# Nanobody variants against a mycobacterial HEPN domain-containing protein

The nanobody covers a surface of helices and an adjoining loop on a HEPN domain-containing protein from Mycobacteriaceae, where hydrophobic side chains lie among acidic and basic ones. All structures here are predictions, and every effect on binding is computed from them rather than measured.

Target sequence: MPQAWKPGRETIADLIERRHLERISGDAANGTYLGREATQRLSGARAALEADPAGAFALAYDALRQAVTALLVQQGLRPRSEGGHIAIVEAVQAQFGDAFGPLNSMRRVRNQLEYPRNPSDLDIDRSDAQAAIDTAQRLIEAAERLMPELGMWRPD

Starting nanobody: QVQLQESGGGLVQAGGSLRLSCAASGRVSSIQLGGWYRQAPGKEREFVATINSGGRTNYADSVKGRFTISRDNAKNTVYLQMNSLKPEDTAVYYCAADLYLALVPGRSEELFDYWGQGTQVTVSS

Here is the predicted structure of the unmutated complex.
């Protein structure tokens, strides 16, 4: 039987208290469908790579974010819509440490793509996007292997 | 967990050279993006140079041709070679790093998780 994940308990409790995460149960607490969405999103990133490396990067980030969100949903934790990307990063770092470290790095790059301060902030070439895709692929696979280990989160 | 330590600062005459080093220690396998920023007295901190794990670089216009950023992956160290120094280069120089993403760098400080404490460079006329 999967057990409640213990690392990061205090951080997760704080995120719930601050209403950045909410607890869910029943059929809603099933992350496997989001995991499949993540795989589809990554295929989209690969298809975009040649024509639009910056777009491919953004899709690779979205794929990874969905995969780690799937982990949280499996634990009965749903990010709230406001500030959800930061809450996901905090929850994942607190529970899994550096295993998903690239998530926040990719989030920062995606923010630059949407809110550029100068022309060099938009200079993502094919190799940058390919590295992001490769990273997302490896971490989505890691998330898939972790999913069966996760039970409902508990404050204990 | 990860700490950045700058070294190599000091006093140098105009026209001279210095080499700054930034070593990462702690739970780190490699620096994926390294950067140097500087802050002169009474001014805002400004971008100097960045380098990714593949060796791609970006420089502020004010230092192009005079400064060279480089890296030693085996030592988890980033360097800034500063030549033809001018009094205007006087500042505290800060090292910055991200450990996960090799991206062609822009100017944004938000790209970096880790920052050093800074090293003083003073260029006398």
């Amino acid at each position: 039987m999967p057990q409640a994940w213990k690392p990061g308990r205090e951080t997760i409790a704080d995120l719930i208290e601050r209403r950045h995460l909410e607890r869910i149960s029943g059929d809603a607490a099933n992350g496997t469908y989001l995991g499949r969405e993540a795989t589809q999103r990554l295929s989209g990133a690969r298809a975009a790579l040649e024509a639009d490396p910056a777009g491919a990067f953004a899709l690779a980030y979205d794929a990874l974010r969905q995969a780690v969100t799937a982990l949280l949903v499996q634990q009965g934790l749903r990010p709230r819509s406001e500030g959800g990307h930061i809450a996901i990063v905090e929850a994942v770092q607190a529970q899994f440490g550096d295993a998903f470290g690239p998530l926040n790095s990719m989030r920062r790059v995606r923010n630059q793509l949407e809110y550029p301060r100068n022309p060099s902030d938009l200079d993502i070439d094919r190799s940058d996007a390919q590295a992001a895709i490769d990273t997302a692929q490896r971490l989505i696979e890691a998330a898939e292997r972790l999913m069966p280990e996760l039970g409902m989160w508990r404050p204990d | 967990q990860v700490q950045l330590q700058e070294s190599g600062g000091g006093l140098v005459q105009a026209g001279g050279s210095l080499r700054l080093s930034c070593a990462a220690s702690g739970r780190v396998s490699s620096i994926q993006l390294g950067g140097w920023y500087r802050q002169a007295p009474g001014k805002e901190r400004e971008f100097v140079a960045t380098i990714n794990s593949g060796g791609r670089t970006n420089y502020a216009d004010s230092v192009k041709g005079r400064f060279t950023i480089s890296r030693d992956n085996a030592k988890n160290t980033v360097y800034l070679q500063m030549n033809s120094l001018k009094p205007e280069d006087t500042a505290v120089y800060y090292c910055a790093a991200d450990l996960y993403l090799a991206l062609v760098p822009g100017r944004s400080e938000e790209l970096f998780d880790y920052w050093g404490q800074g090293t003083q460079v003073t260029v006398s006329s």

The starting design makes nearly all its contacts through CDR3, the third antigen-binding loop, where every replacement lies unless noted. Each variant is built on and compared with the baseline, the best design up to that point.

## 1. D98V

With D98V, predicted affinity falls sharply. The binder's aspartate forms a hydrogen bond to target S105 and a salt bridge with target R108. A valine side chain can make neither, which may explain why the variant has no reliably modelled binding mode.

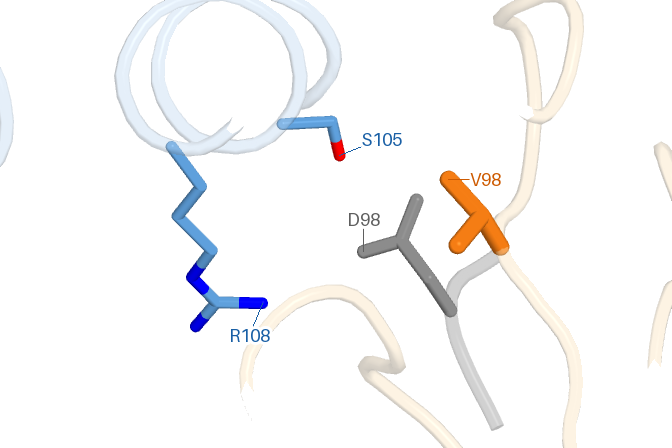
Binder D98V near target S105 and R108, with the old side chain gray, the new one orange and target residues blue. Here and below, any dashes link polar atoms that lie close in one sampled model; the description keeps to bonds found in a majority of the models.

## 2. P105R/L111I

P105R/L111I raises predicted affinity and becomes the baseline. The proline has no consistent partner, whereas arginine lies against target D123 and D125 and makes a backbone hydrogen bond to target D128. Isoleucine keeps leucine's contact with target V109 and adds a backbone hydrogen bond to target R108.

The binder shifts, losing contacts that include its R56 salt bridge to target D125. Positive charge plausibly suits this acidic patch, but neither replacement is tested alone.

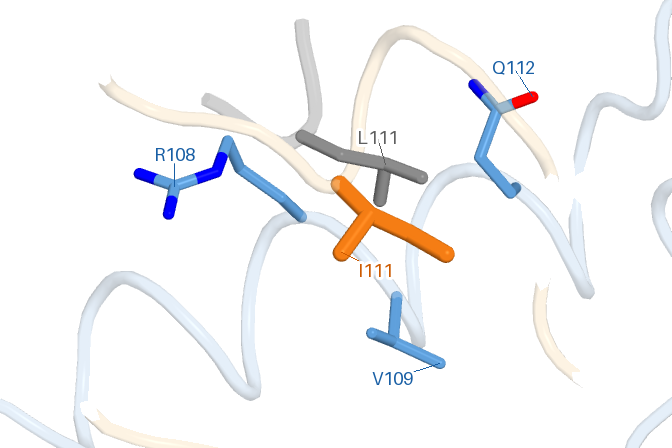
Binder L111I beside target R108, V109 and Q112.

## 3. Y100R/I111Y

Predicted affinity drops steeply for Y100R/I111Y. In the baseline, binder Y100 rests on target G101 and P102 and hydrogen-bonds to target D98, while binder I111 meets target V109. The variant cannot be placed with confidence, so its contacts cannot show which replacement is responsible.

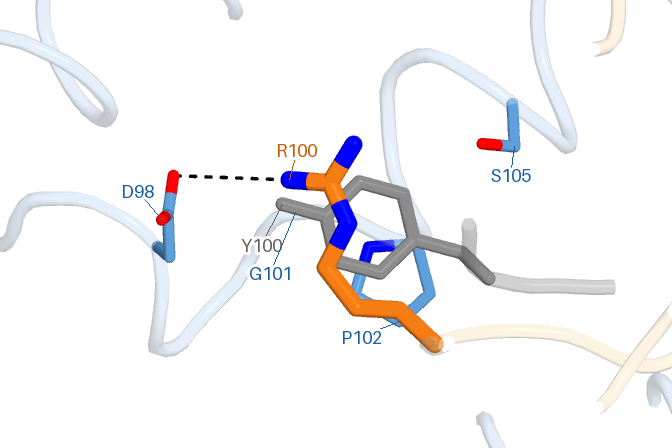
Binder Y100R with target D98, G101, P102 and S105.

## 4. G106R/I111Y

G106R/I111Y lowers predicted affinity. Glycine only grazes the target, while arginine hydrogen-bonds to target Q112 and the backbone of target D121. Tyrosine preserves isoleucine's contacts. However, binder V104 and R105 lose their backbone hydrogen bonds to target D128, suggesting that added bulk at one or both sites disturbs the loop.

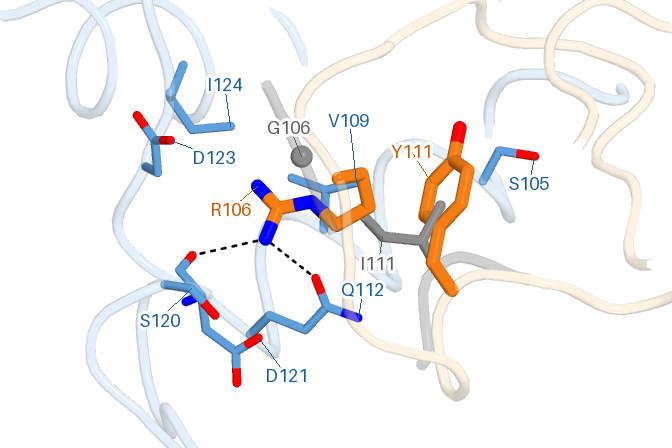
Binder G106R/I111Y among target residues including V109, Q112 and D121.

## 5. L103K

Predicted affinity falls with L103K. Leucine sits against target D128, whereas lysine merely brushes target S127, D128 and A131. The binder shifts, gaining some contacts but losing its D98 salt bridge to target R108 and its Y100 hydrogen bond to target D98. A nearby acid is apparently not enough to make a positive charge useful.

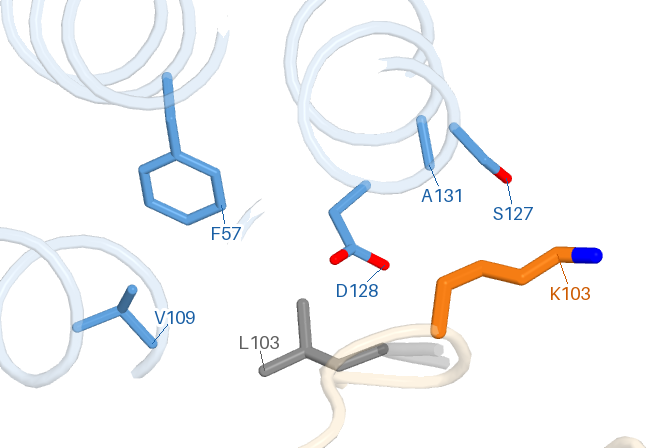
Binder L103K with target F57, V109, S127, D128 and A131.

## 6. Y100H/E110Q

Y100H/E110Q leaves predicted affinity about level, and the baseline stands. Histidine reproduces tyrosine's contacts with target D98, G101 and P102, consistent with one aromatic ring standing in for another. Glutamine still touches target Q112 and R117, but lacks glutamate's salt bridge to the latter and its backbone hydrogen bond to target R108.

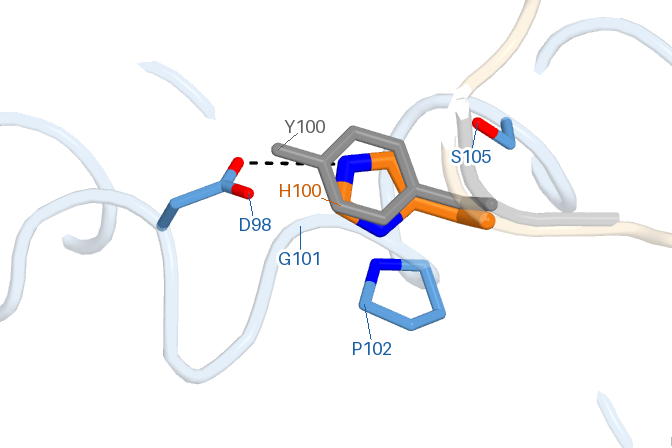
Binder Y100H beside target D98, G101, P102 and S105.

## 7. G106E

G106E makes little difference to predicted affinity and is not kept. Unlike glycine, glutamate lies against target L122 and I124 and hydrogen-bonds to the backbone of target D123. The cost of bringing negative charge to an acidic loop may offset these gains.

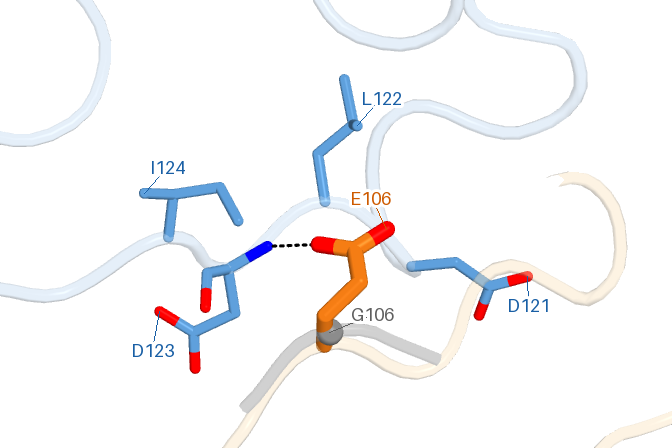
Binder G106E with target D121, L122, D123 and I124.

## 8. L101Y/L103R

For L101Y/L103R, predicted affinity declines. Binder L101 contacts target F57, S105 and M106, a largely hydrophobic patch. Tyrosine reaches further, to target V109, A131 and A132, while arginine at binder 103 meets target V109 and I124. Both also hydrogen-bond to the target backbone.

Yet binder D98 loses its salt bridge to target R108, and binder R105 its backbone hydrogen bond to target D128. The larger side chains may gain contacts at their neighbors' expense.

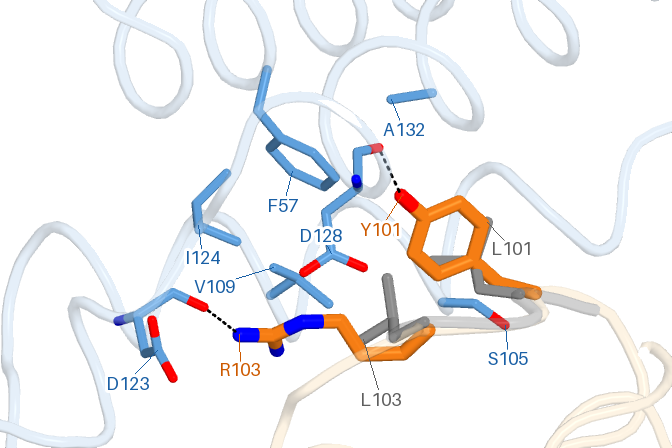
Binder L101Y/L103R among target residues including F57, V109, D123 and D128.

## 9. V104R

Predicted affinity rises sharply with V104R, which joins the baseline. Valine touches target S127 and makes a backbone hydrogen bond to target D128. Arginine keeps that bond, lies against the same aspartate and forms a salt bridge with target D125.

Binder R107 and S108 also gain backbone-to-backbone hydrogen bonds with target D121, although binder Y100 and R105 lose hydrogen bonds. Complementary charge and backbone pairing probably outweigh those losses.

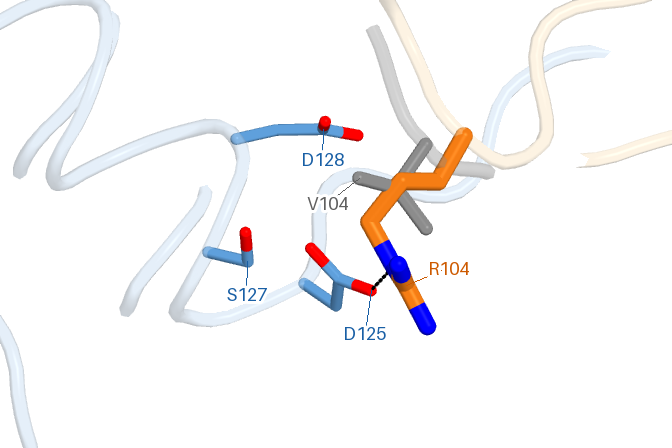
Binder V104R beside target D125, S127 and D128.

## 10. Y100T/F112L

Y100T/F112L brings a large fall in predicted affinity, and no dependable complex emerges. Binder Y100 covers target G101, P102 and S105 in the baseline, whereas binder F112 hardly reaches target R108. Threonine may be too small to replace the ring, though the phenylalanine could also matter by supporting the loop.

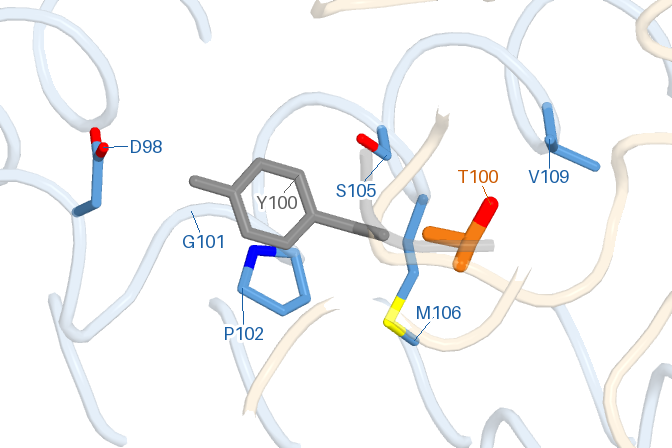
Binder Y100T among target residues including G101, P102 and S105.

## 11. G106A/D113Q

G106A/D113Q increases predicted affinity, and both replacements are carried forward. Alanine, like glycine, only skims target D121 and L122. Glutamine gives up aspartate's salt bridge with target R108, which also loses its bonds to binder D98 and I111. Binder R105 gains backbone pairing with target D123. Alanine might stiffen the loop, but the contacts do not clearly explain the gain.

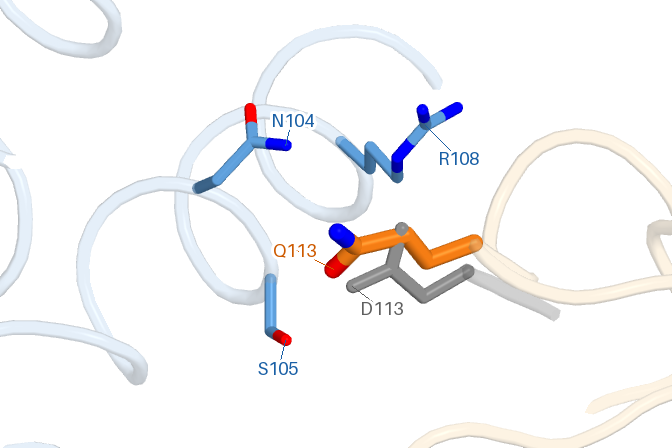
Binder D113Q with target N104, S105 and R108.

## 12. R27T/Q113D

Predicted affinity holds roughly steady with R27T/Q113D, which is not adopted. In CDR1, threonine removes the salt bridge between binder R27 and target D98, while aspartate at binder 113 restores the one to target R108. The effects may cancel, or both may be small.

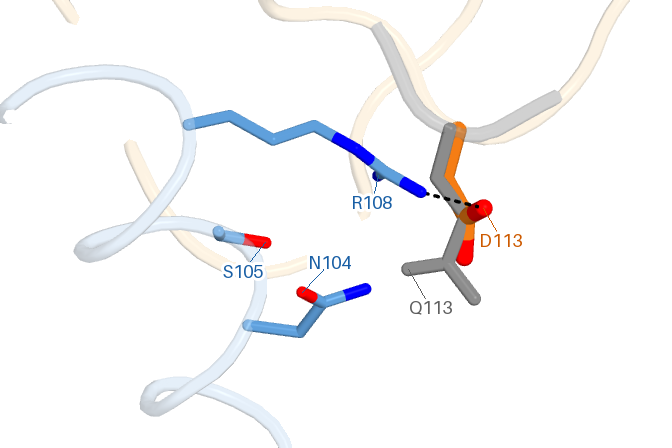
Binder Q113D beside target N104, S105 and R108.

## 13. I111S

I111S reduces predicted affinity. Isoleucine rests against target V109 and Q112, whereas serine offers only a hydrogen bond to the latter. Binder R105 and S108 also lose backbone pairing with target D123 and D121, respectively, so hydrophobic packing here may help hold the loop in place.

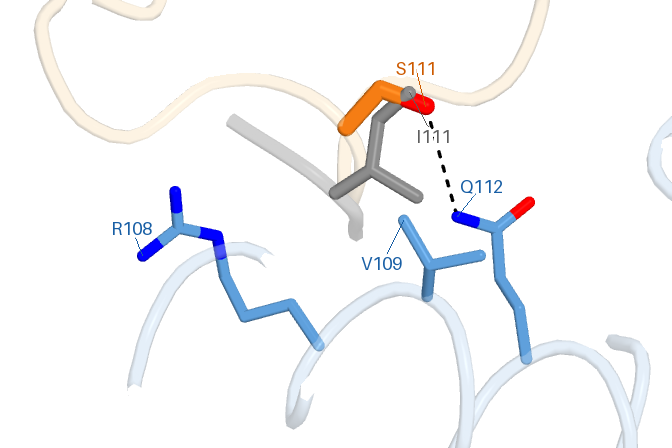
Binder I111S with target R108, V109 and Q112.

## 14. Y100I/I111L

Predicted affinity is lower for Y100I/I111L. Isoleucine at binder 100 keeps tyrosine's contacts with target P102 and S105 but misses target G101. Leucine at binder 111 retains the existing packing, reaches target L122 and makes a backbone hydrogen bond to target R108. Loss of the ring is the likelier cause, although it is not isolated.

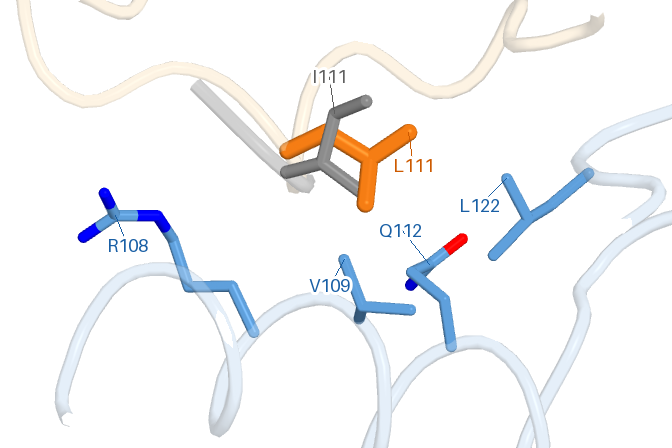
Binder I111L beside target R108, V109, Q112 and L122.

## 15. Y100H/E110D

Y100H/E110D leaves predicted affinity essentially unchanged and is not retained. Histidine again matches tyrosine, covering target G101, P102 and S105. Aspartate keeps glutamate's contact with target Q112 and adds a salt bridge to target R117, with no evident net benefit.

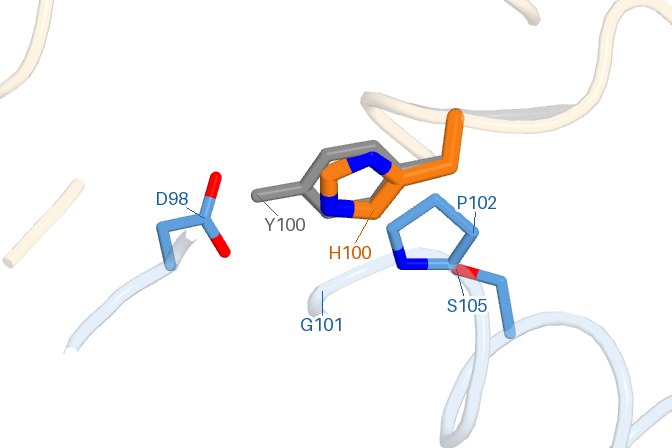
Binder Y100H with target D98, G101, P102 and S105.

## 16. Y100L/E110V

With Y100L/E110V, predicted affinity falls far below the baseline. The binder loses both the ring over target G101 and P102 and the polar side chain beside target Q112. Either could matter, and the modelled complex is too uncertain to distinguish them.

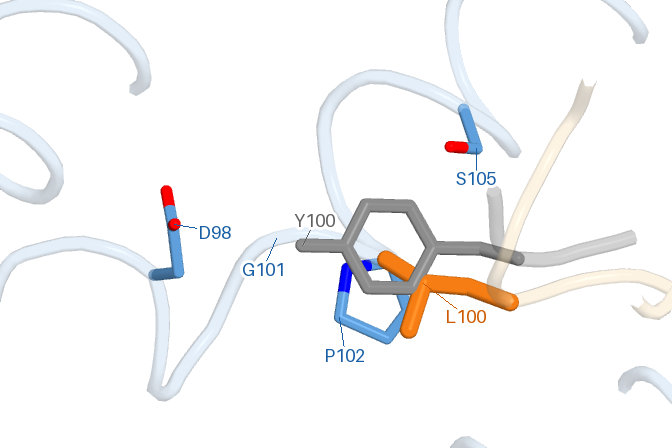
Binder Y100L near target D98, G101, P102 and S105.

## 17. Y100R

Y100R alone greatly lowers predicted affinity. Arginine touches target G101, P102 and S105 just as tyrosine does, so the contacts do not explain the fall. A largely neutral aromatic ring may fit this glycine-proline surface better than a flexible, charged chain.

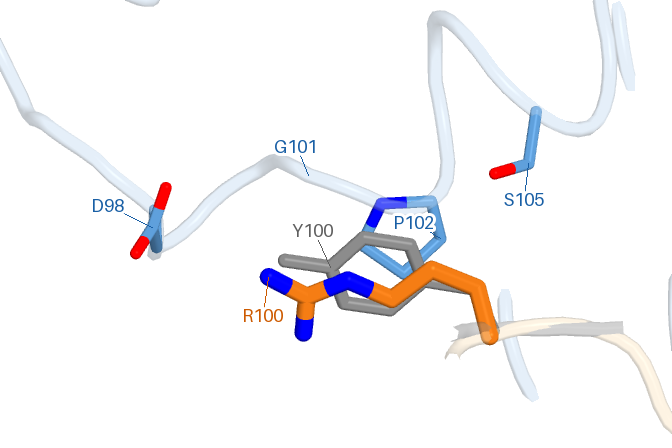
Binder Y100R beside target D98, G101, P102 and S105.

## The final design and the target's preferences

The best design is variant 11, which carries V104R/P105R/G106A/L111I/D113Q relative to the start. Its predicted affinity is far higher, and its interface is modelled with confidence.

Final nanobody: QVQLQESGGGLVQAGGSLRLSCAASGRVSSIQLGGWYRQAPGKEREFVATINSGGRTNYADSVKGRFTISRDNAKNTVYLQMNSLKPEDTAVYYCAADLYLALRRARSEEIFQYWGQGTQVTVSS

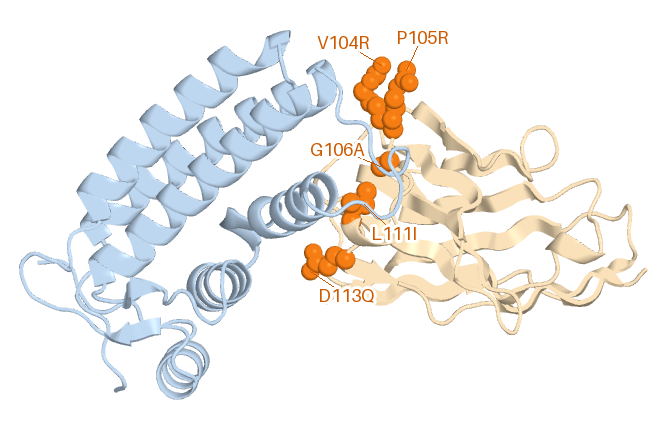
The whole final complex, with the target pale blue, the binder pale orange and side chains that differ from the start as orange spheres.

The predictions favor a CDR3 that meets the target's acidic stretch with arginine, most clearly at binder 104 opposite target D125, and pairs its backbone at 105, 107 and 108 with target D123 and D121. Along the helical surface, they favor a binder with aspartate at 98, tyrosine or histidine at 100, and an aliphatic side chain such as isoleucine at 111. Leucines at binder 101 and 103 and a small residue at 106 also appear suitable, although 101 is never varied alone.

Salt bridges from binder 110 and 113 appear dispensable, and extra contacts alone do not ensure higher predicted affinity. The predictions disfavor valine at binder 98, loss of the ring at 100, positive charge at 103 and serine at 111, along with bulky combinations that cost the loop its backbone hydrogen bonds to the target.